A leucine on the face of a helix, flanked by a proline, an isoleucine and a methionine, marked the middle of the site on this Geminicoccus response regulator. Beside that greasy patch lay a strand, a short loop and a glutamate from another helix. The structures and binding effects described here were model predictions, and experiments might show otherwise.

The target: MTLGSAELVILLVEDDPIILLDTSMTLHRLGAGRVDAALTLAEAEAFVNRQRPTVAVMDIELRDGTSFPLADRLQREGTACVFTTGHGAELPIPPDLKDLPIIAKPYDPEQLLLVLKPYLDRKAS

The starting minibinder, 70 residues long: SSKEEEKELEKIAKKLVKLYKKKYGEEISAEDLEKVIKQYPELFIELYKKLDEDDLARVVKKVLEEKKEQ

Predicted complex (target, then binder):
């Protein structure tokens, strides 16, 4: 009955190290079980090849590409996905991903928690 | 939070103090930094492995700035 019980694995894909730090520390303080960080799509893909996160929070645009193919893969594998985006980006989002939550940067890490809470709390369904 | 983990974090803190001084020219307390990084041991060990020296110094600056504002 507490937020962030053991067994939750959050994958955070973010290439800004300060945002990565701030978000990771906030999630840990709020009791997320495990937070794994990836600075690039390549690191994120390597992580996903080894194990499956419960939730993935992914910047749409990274230096090495967009996160759309990774999100599509994770969604098919049952991972809850949340996008973050810089600027009011007008990138065409693939139709099968249009309903995923999108949080505009800069964001307060607590805003991210509110979006993630149904997945962390397991009360939503 | 083994003794080995604490020793590694102490070494990381000393290295981070040196990186911070190299980038910003200020001396900072290794003890103050240890207090913060010991609250998030796995995170800071991972960041130390993944980030380059300039990004590590920026991380330390952020940690210290938030502490001052409290």

The binder laid F44, V59 and K62 against that leucine, target L21, while its Y40 rested on M25 and H28 and its L51 on P17 and L39. Each mutant was made from the working design, the best so far, and compared with it. All replacements were in the binder.

The first mutant was E27D/I37L/E46Y. Binder E27 and I37 had no lasting contact with the target, and E46, on helix 3, only grazed target A37. The predicted effect on binding was strongly favorable, and all three replacements entered the working design. Y46 lay against target A37, L39 and E43, hydrogen-bonding to E43 and the backbone of L39. Since D27 and L37 stayed off the interface, the tyrosine was the likeliest cause, though it was not tested alone.

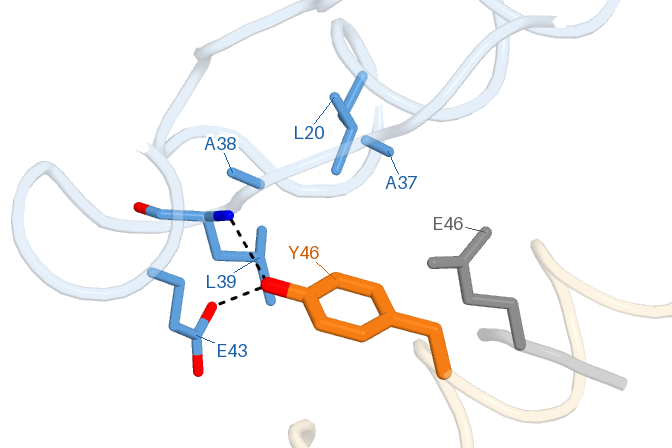
E46Y beside target A37, L39 and E43, with the old side chain gray, the new one orange and target residues blue. In every panel, a dashed line is a polar contact in that particular model; the text follows the consensus of the predictions, so the two can differ.

K50S shortened a lysine that lay against target L39 and formed a salt bridge with E43. Its effect on modelled binding was judged neutral, and K50 stayed. The serine hardly reached either residue, while binder L51 picked up L39. That may have compensated, or the salt bridge may have been worth little in competition with water.

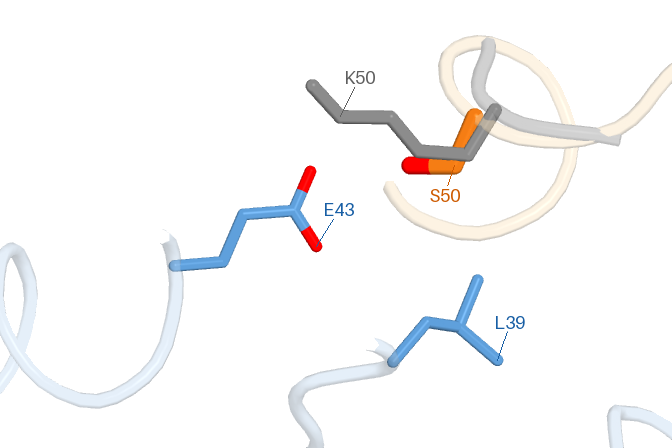
K50S with target L39 and E43.

A30E/Y46S/K67I changed two positions away from the interface, along with the tyrosine that met target A37, L39 and E43. With these swapped in, the design ended up a weaker predicted binder. None of the new side chains held a contact, so losing the ring and its hydrogen bonds was the simplest explanation.

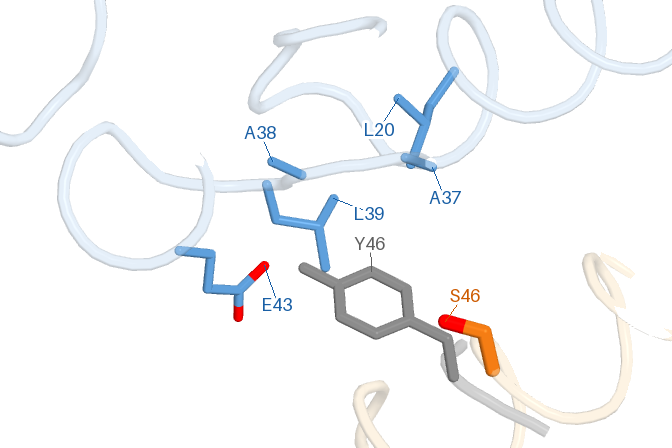
Y46S with target A37, L39 and E43.

In Y40R/E42I/L51I, the old tyrosine had covered target M25 and H28, the glutamate had sat near the like-charged D36, and the leucine had touched P17. The combination made computed binding much weaker. R40 traded its packing for a hydrogen bond to target S24, I42 touched nothing consistently, and I51 kept P17. Binder L43 also lost S24, and K62 lost I18. Uncovering M25 and H28 probably cost more than easing the charge repulsion could repay.

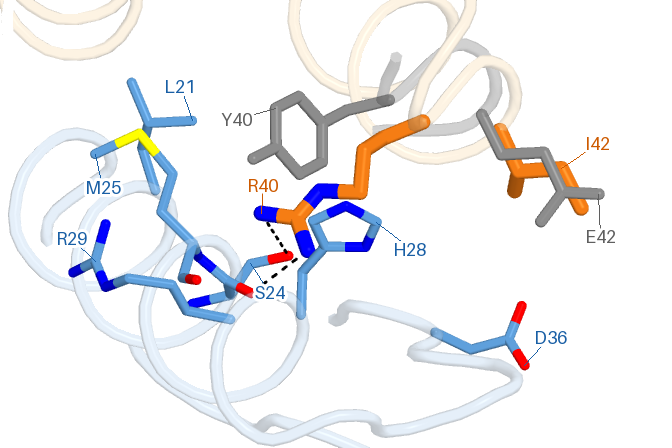
Y40R and E42I near target S24, M25, H28 and D36.

L43V/F44L/Y46V shrank three side chains on helix 3, which had rested on target S24, L21 and the A37/L39/E43 patch, respectively. So edited, the binder was expected to bind far less strongly. V43 touched target L20, L21, S24 and A37, L44 kept L21, and binder E42 gained a salt bridge to R34. But V46 held only L39, without hydrogen bonds, and binder D55 left P17. The new contacts apparently could not substitute for those of the larger side chains.

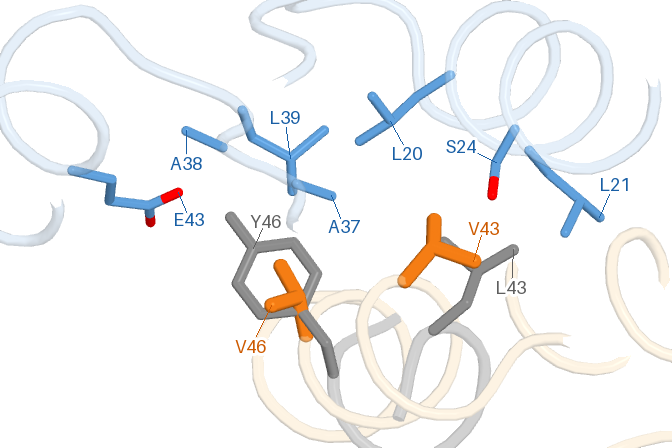
Y46V and L43V with target L20, L21, S24, A37, L39 and E43.

L47I/D55E/R58E altered a leucine that brushed target L20, L21 and L39, and two helix 4 residues that leaned on P17 and I18. The prediction was unfavorable. I47 settled against L21, but both glutamates made only glancing contact, and binder Y46 lost A37. Extra negative charge may also have suited this edge poorly, given the nearby target D16.

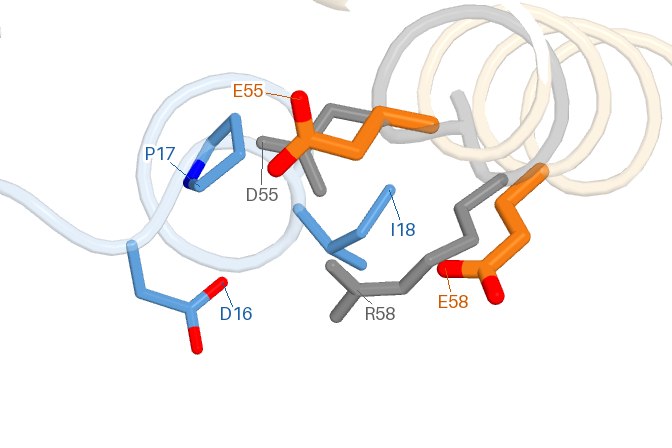
R58E and D55E beside target D16, P17 and I18.

L43R changed only the leucine that sat against target S24. The model's verdict on binding was strongly unfavorable. The arginine touched S24 and A37 and hydrogen-bonded to S24 and the backbone of V35, so the contacts alone did not explain the loss. Perhaps those bonds could not pay for pulling a long, charged side chain out of water.

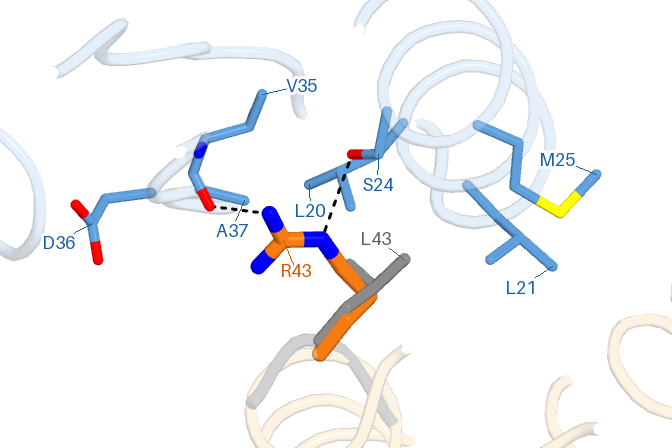
L43R among target S24, V35 and A37.

Y40F/F44V/D55N involved the binder's contacts with target M25 and H28, with L21, and with P17, in that order. These replacements left a much weaker predicted binder. F40 kept both partners, but V44 no longer reached L21, N55 just skimmed P17, and binder L43 came off S24. I suspected mainly the missing ring over L21, although the effects could not be separated.

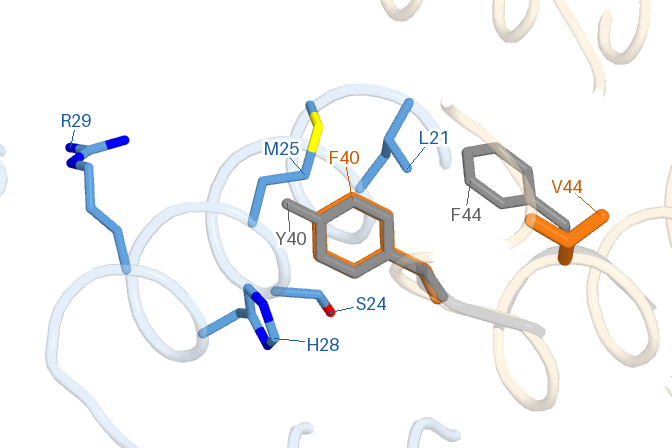
Y40F and F44V with target L21, M25 and H28.

L51I, by itself this time, reshaped the loop residue touching target P17. It made no real difference to computed binding, and the leucine was retained. Isoleucine still met P17, though binder K62 lost I18. Either hydrophobic shape seemed to serve, which pointed to Y40R and E42I as the trouble in the earlier triple mutant.

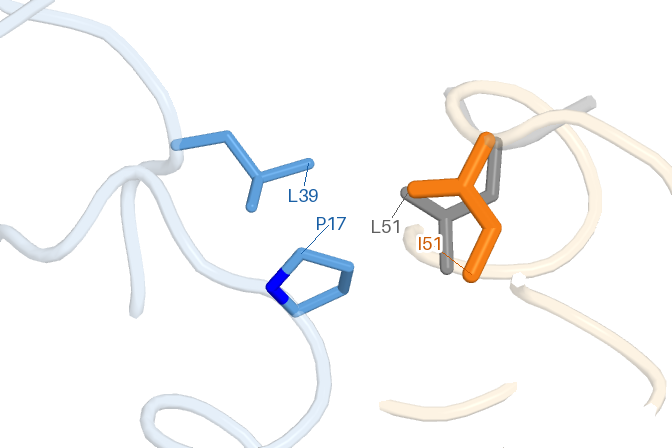
L51I with target P17 and L39.

Y40F/F44N/L51Q took the hydroxyl from the ring on target M25 and H28 and put amides where the binder had touched L21 and P17. This mutant was expected to bind far less strongly. Neither amide held a contact, and the binder shifted on the target. F40 added S24, and binder E42 hydrogen-bonded to S24 and H28, but L43 lost S24 and Y46 lost both A37 and its backbone bond to L39. The nonpolar contacts had probably helped hold helix 3 in register.

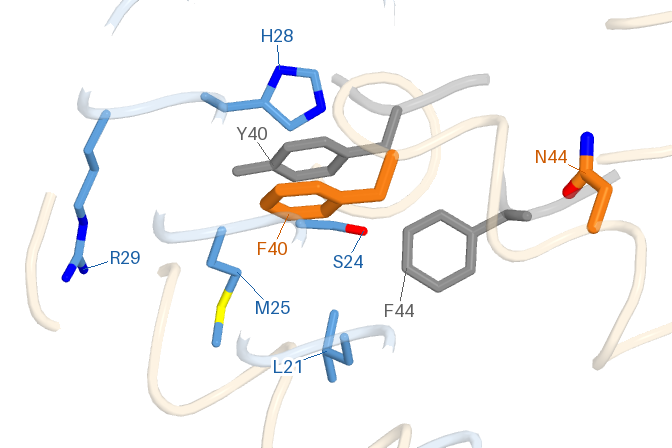
Y40F and F44N with target L21, S24, M25 and H28.

K62R replaced a helix 4 lysine that lay across target I18, L21 and D22 and formed a salt bridge with D22. The predicted effect was favorable, and R62 joined the working design. Arginine kept the same partners, while binder L51 gained L39. The contacts changed too little to settle the reason, but the broad guanidinium group may have paired better with the aspartate.

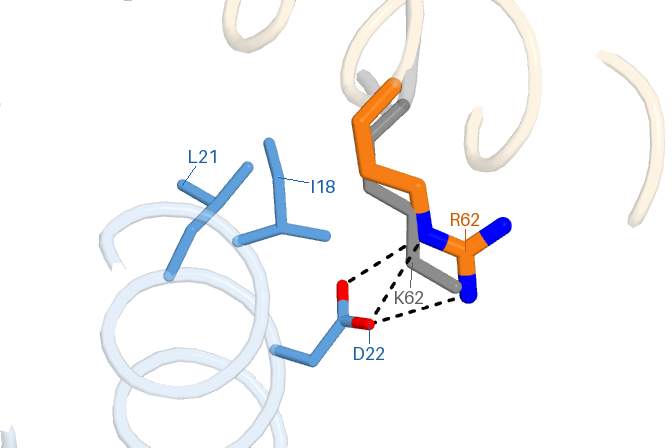
K62R against target I18, L21 and D22.

E42R/Y46R/R58W changed the glutamate near target D36, the arginine on I18, and the tyrosine, which by now touched A38 as well as A37, L39 and E43. The computed assessment was strongly unfavorable. The model could not place this binder reliably, so there were no new contacts to interpret. Offering opposite charges to D36 and E43 was evidently not enough in this combination.

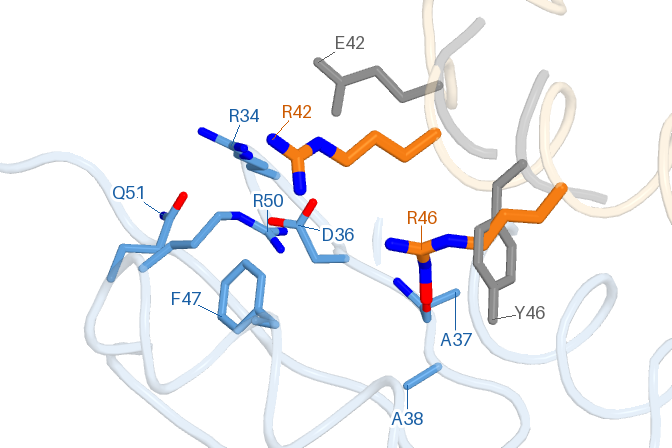
Y46R and E42R with target R34, D36, A37 and A38.

Y40L/Y46I/E66G removed the rings on target M25 and H28 and on the A37-to-E43 patch, along with a glutamate close to the like-charged D22. The result was a much weaker predicted binder. L40 touched target S24, M25, H28 and V35, but I46 scarcely reached A37 and L39, and G66 made no contact. Binder L43 moved from S24 to L20 and L21, and L51 lost L39. Any relief of repulsion was probably outweighed by the lost tyrosine interactions.

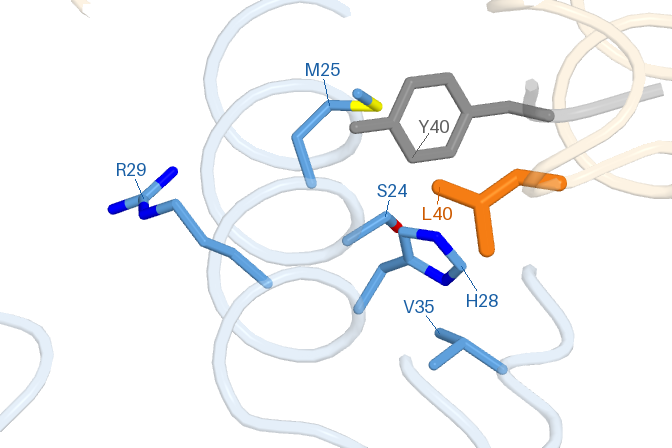
Y40L with target S24, M25, H28 and V35.

Y46S alone removed the packing on target A37, A38, L39 and E43 and the accompanying hydrogen bonds. It made modelled binding weaker. Serine held no contact, and new hydrogen bonds from binder Y40 to R29 and from K50 to the A37 backbone did not make up the difference. This isolated the tyrosine's contribution, and suggested that the larger losses in some combinations involved their other replacements too.

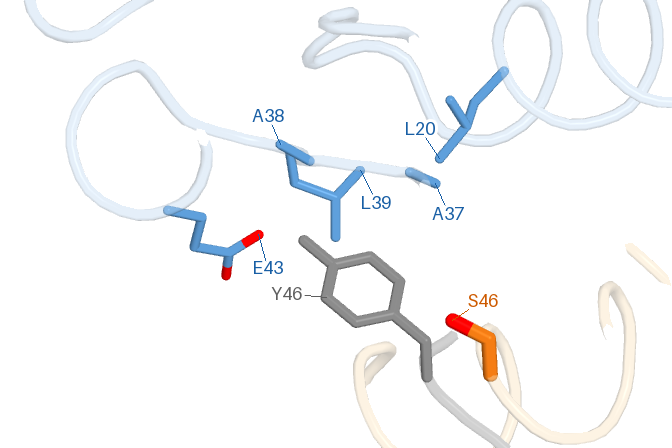
Y46S with target A37, A38, L39 and E43.

V36W/Y46L/D55Y changed the same tyrosine, a valine that grazed target M25, and the aspartate on P17. With these, the binder was predicted to bind much less strongly. L46 still covered A37, A38 and L39 but made no hydrogen bonds, Y55 reached P17 and I18, and W36 found no partner. Neighboring contacts rearranged, with binder L43 losing S24, K50 losing E43 and L51 losing L39. Leucine seemingly did only part of the tyrosine's job, and the added bulk may have disturbed the fit.

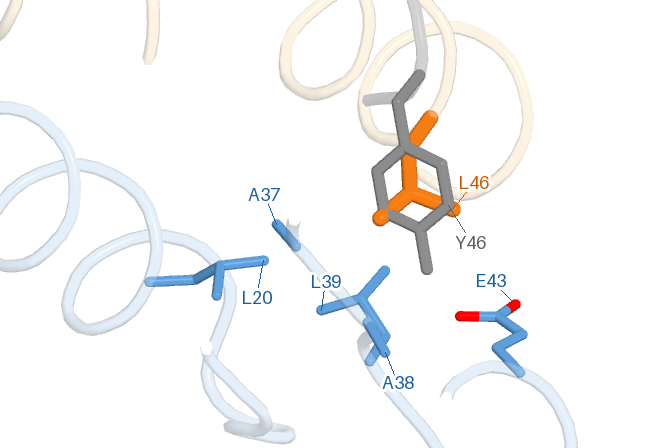
Y46L with target A37, A38, L39 and E43.

L43W enlarged the leucine resting on target S24. The predicted effect was strongly unfavorable, and no trustworthy binding arrangement emerged. As with arginine, the side chain may have been too big for the space between the target's helix and strand.

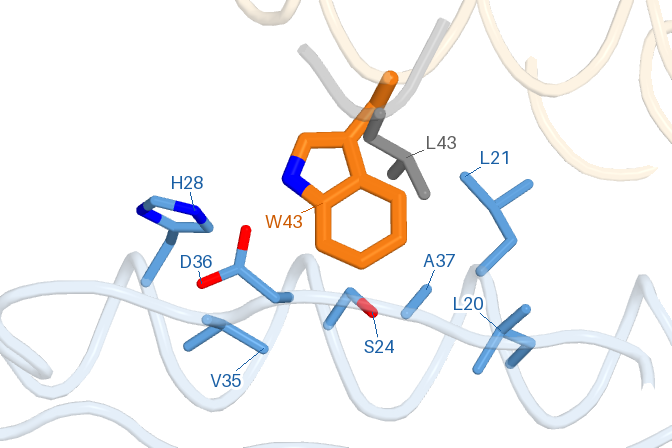
L43W with target L20, L21, S24, V35 and A37.

L43M/Y46W/L47M changed that leucine, the tyrosine spanning target A37 to E43, and the leucine lightly touching L20, L21 and L39. The call on predicted binding was unfavorable. M43 moved to target L21 and M25, M47 met L20 and L21, and W46 covered L20, A37 and L39 without hydrogen bonds. Binder E42 no longer sat near D36. Extra hydrophobic contact apparently did not replace the tyrosine's polar links.

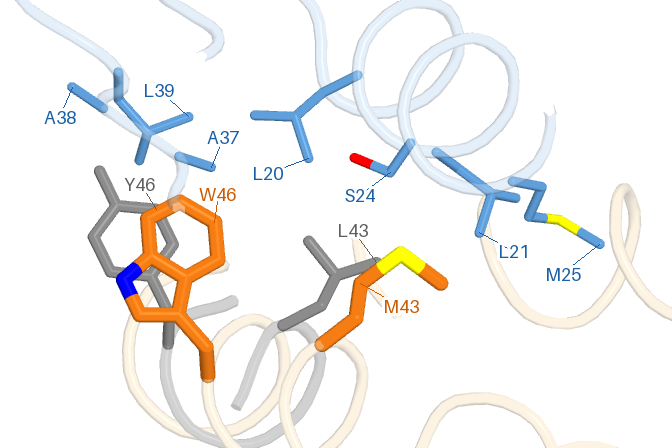
Y46W and L43M with target L20, L21, M25, A37 and L39.

The best design overall carried E27D/I37L/E46Y/K62R. It had a confidently modelled interface and was predicted to bind far better than the starting binder.

Its sequence: SSKEEEKELEKIAKKLVKLYKKKYGEDISAEDLEKVLKQYPELFIYLYKKLDEDDLARVVKRVLEEKKEQ

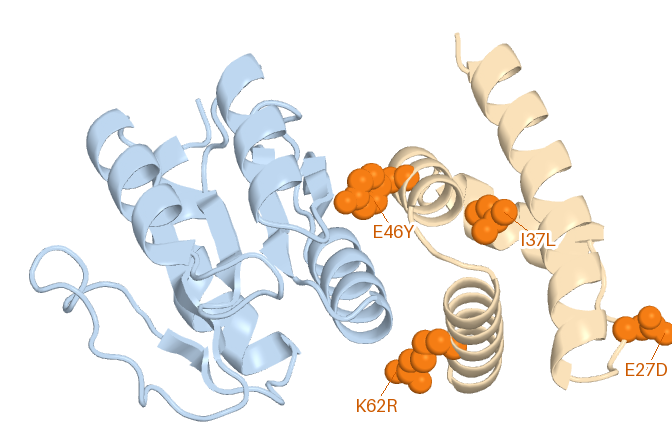
The final complex, with the target pale blue, the binder pale orange and side chains that differ from the start as orange spheres.

For this target, the predictions favored a tyrosine at binder position 46, covering target A37, A38 and L39 while hydrogen-bonding to E43 and the L39 backbone. Every mutant that gave it up fared worse. They also favored leucine at 43 against target S24, and arginine over lysine at 62, spanning I18 and L21 to pair with D22. Binder F44 on L21 and Y40 on M25 and H28 looked worth keeping, although they were only changed in combinations.

The computed interface was more forgiving at binder position 50, which accepted serine, and at 51, where isoleucine served as well as leucine. The things to avoid were bulky or charged residues at 43 and, on less direct evidence, small or polar ones at 44 and glutamates facing target P17 and I18. Binder E42 and E66 remained near like charges, and no mutant that removed either improved the prediction, though neither was changed alone.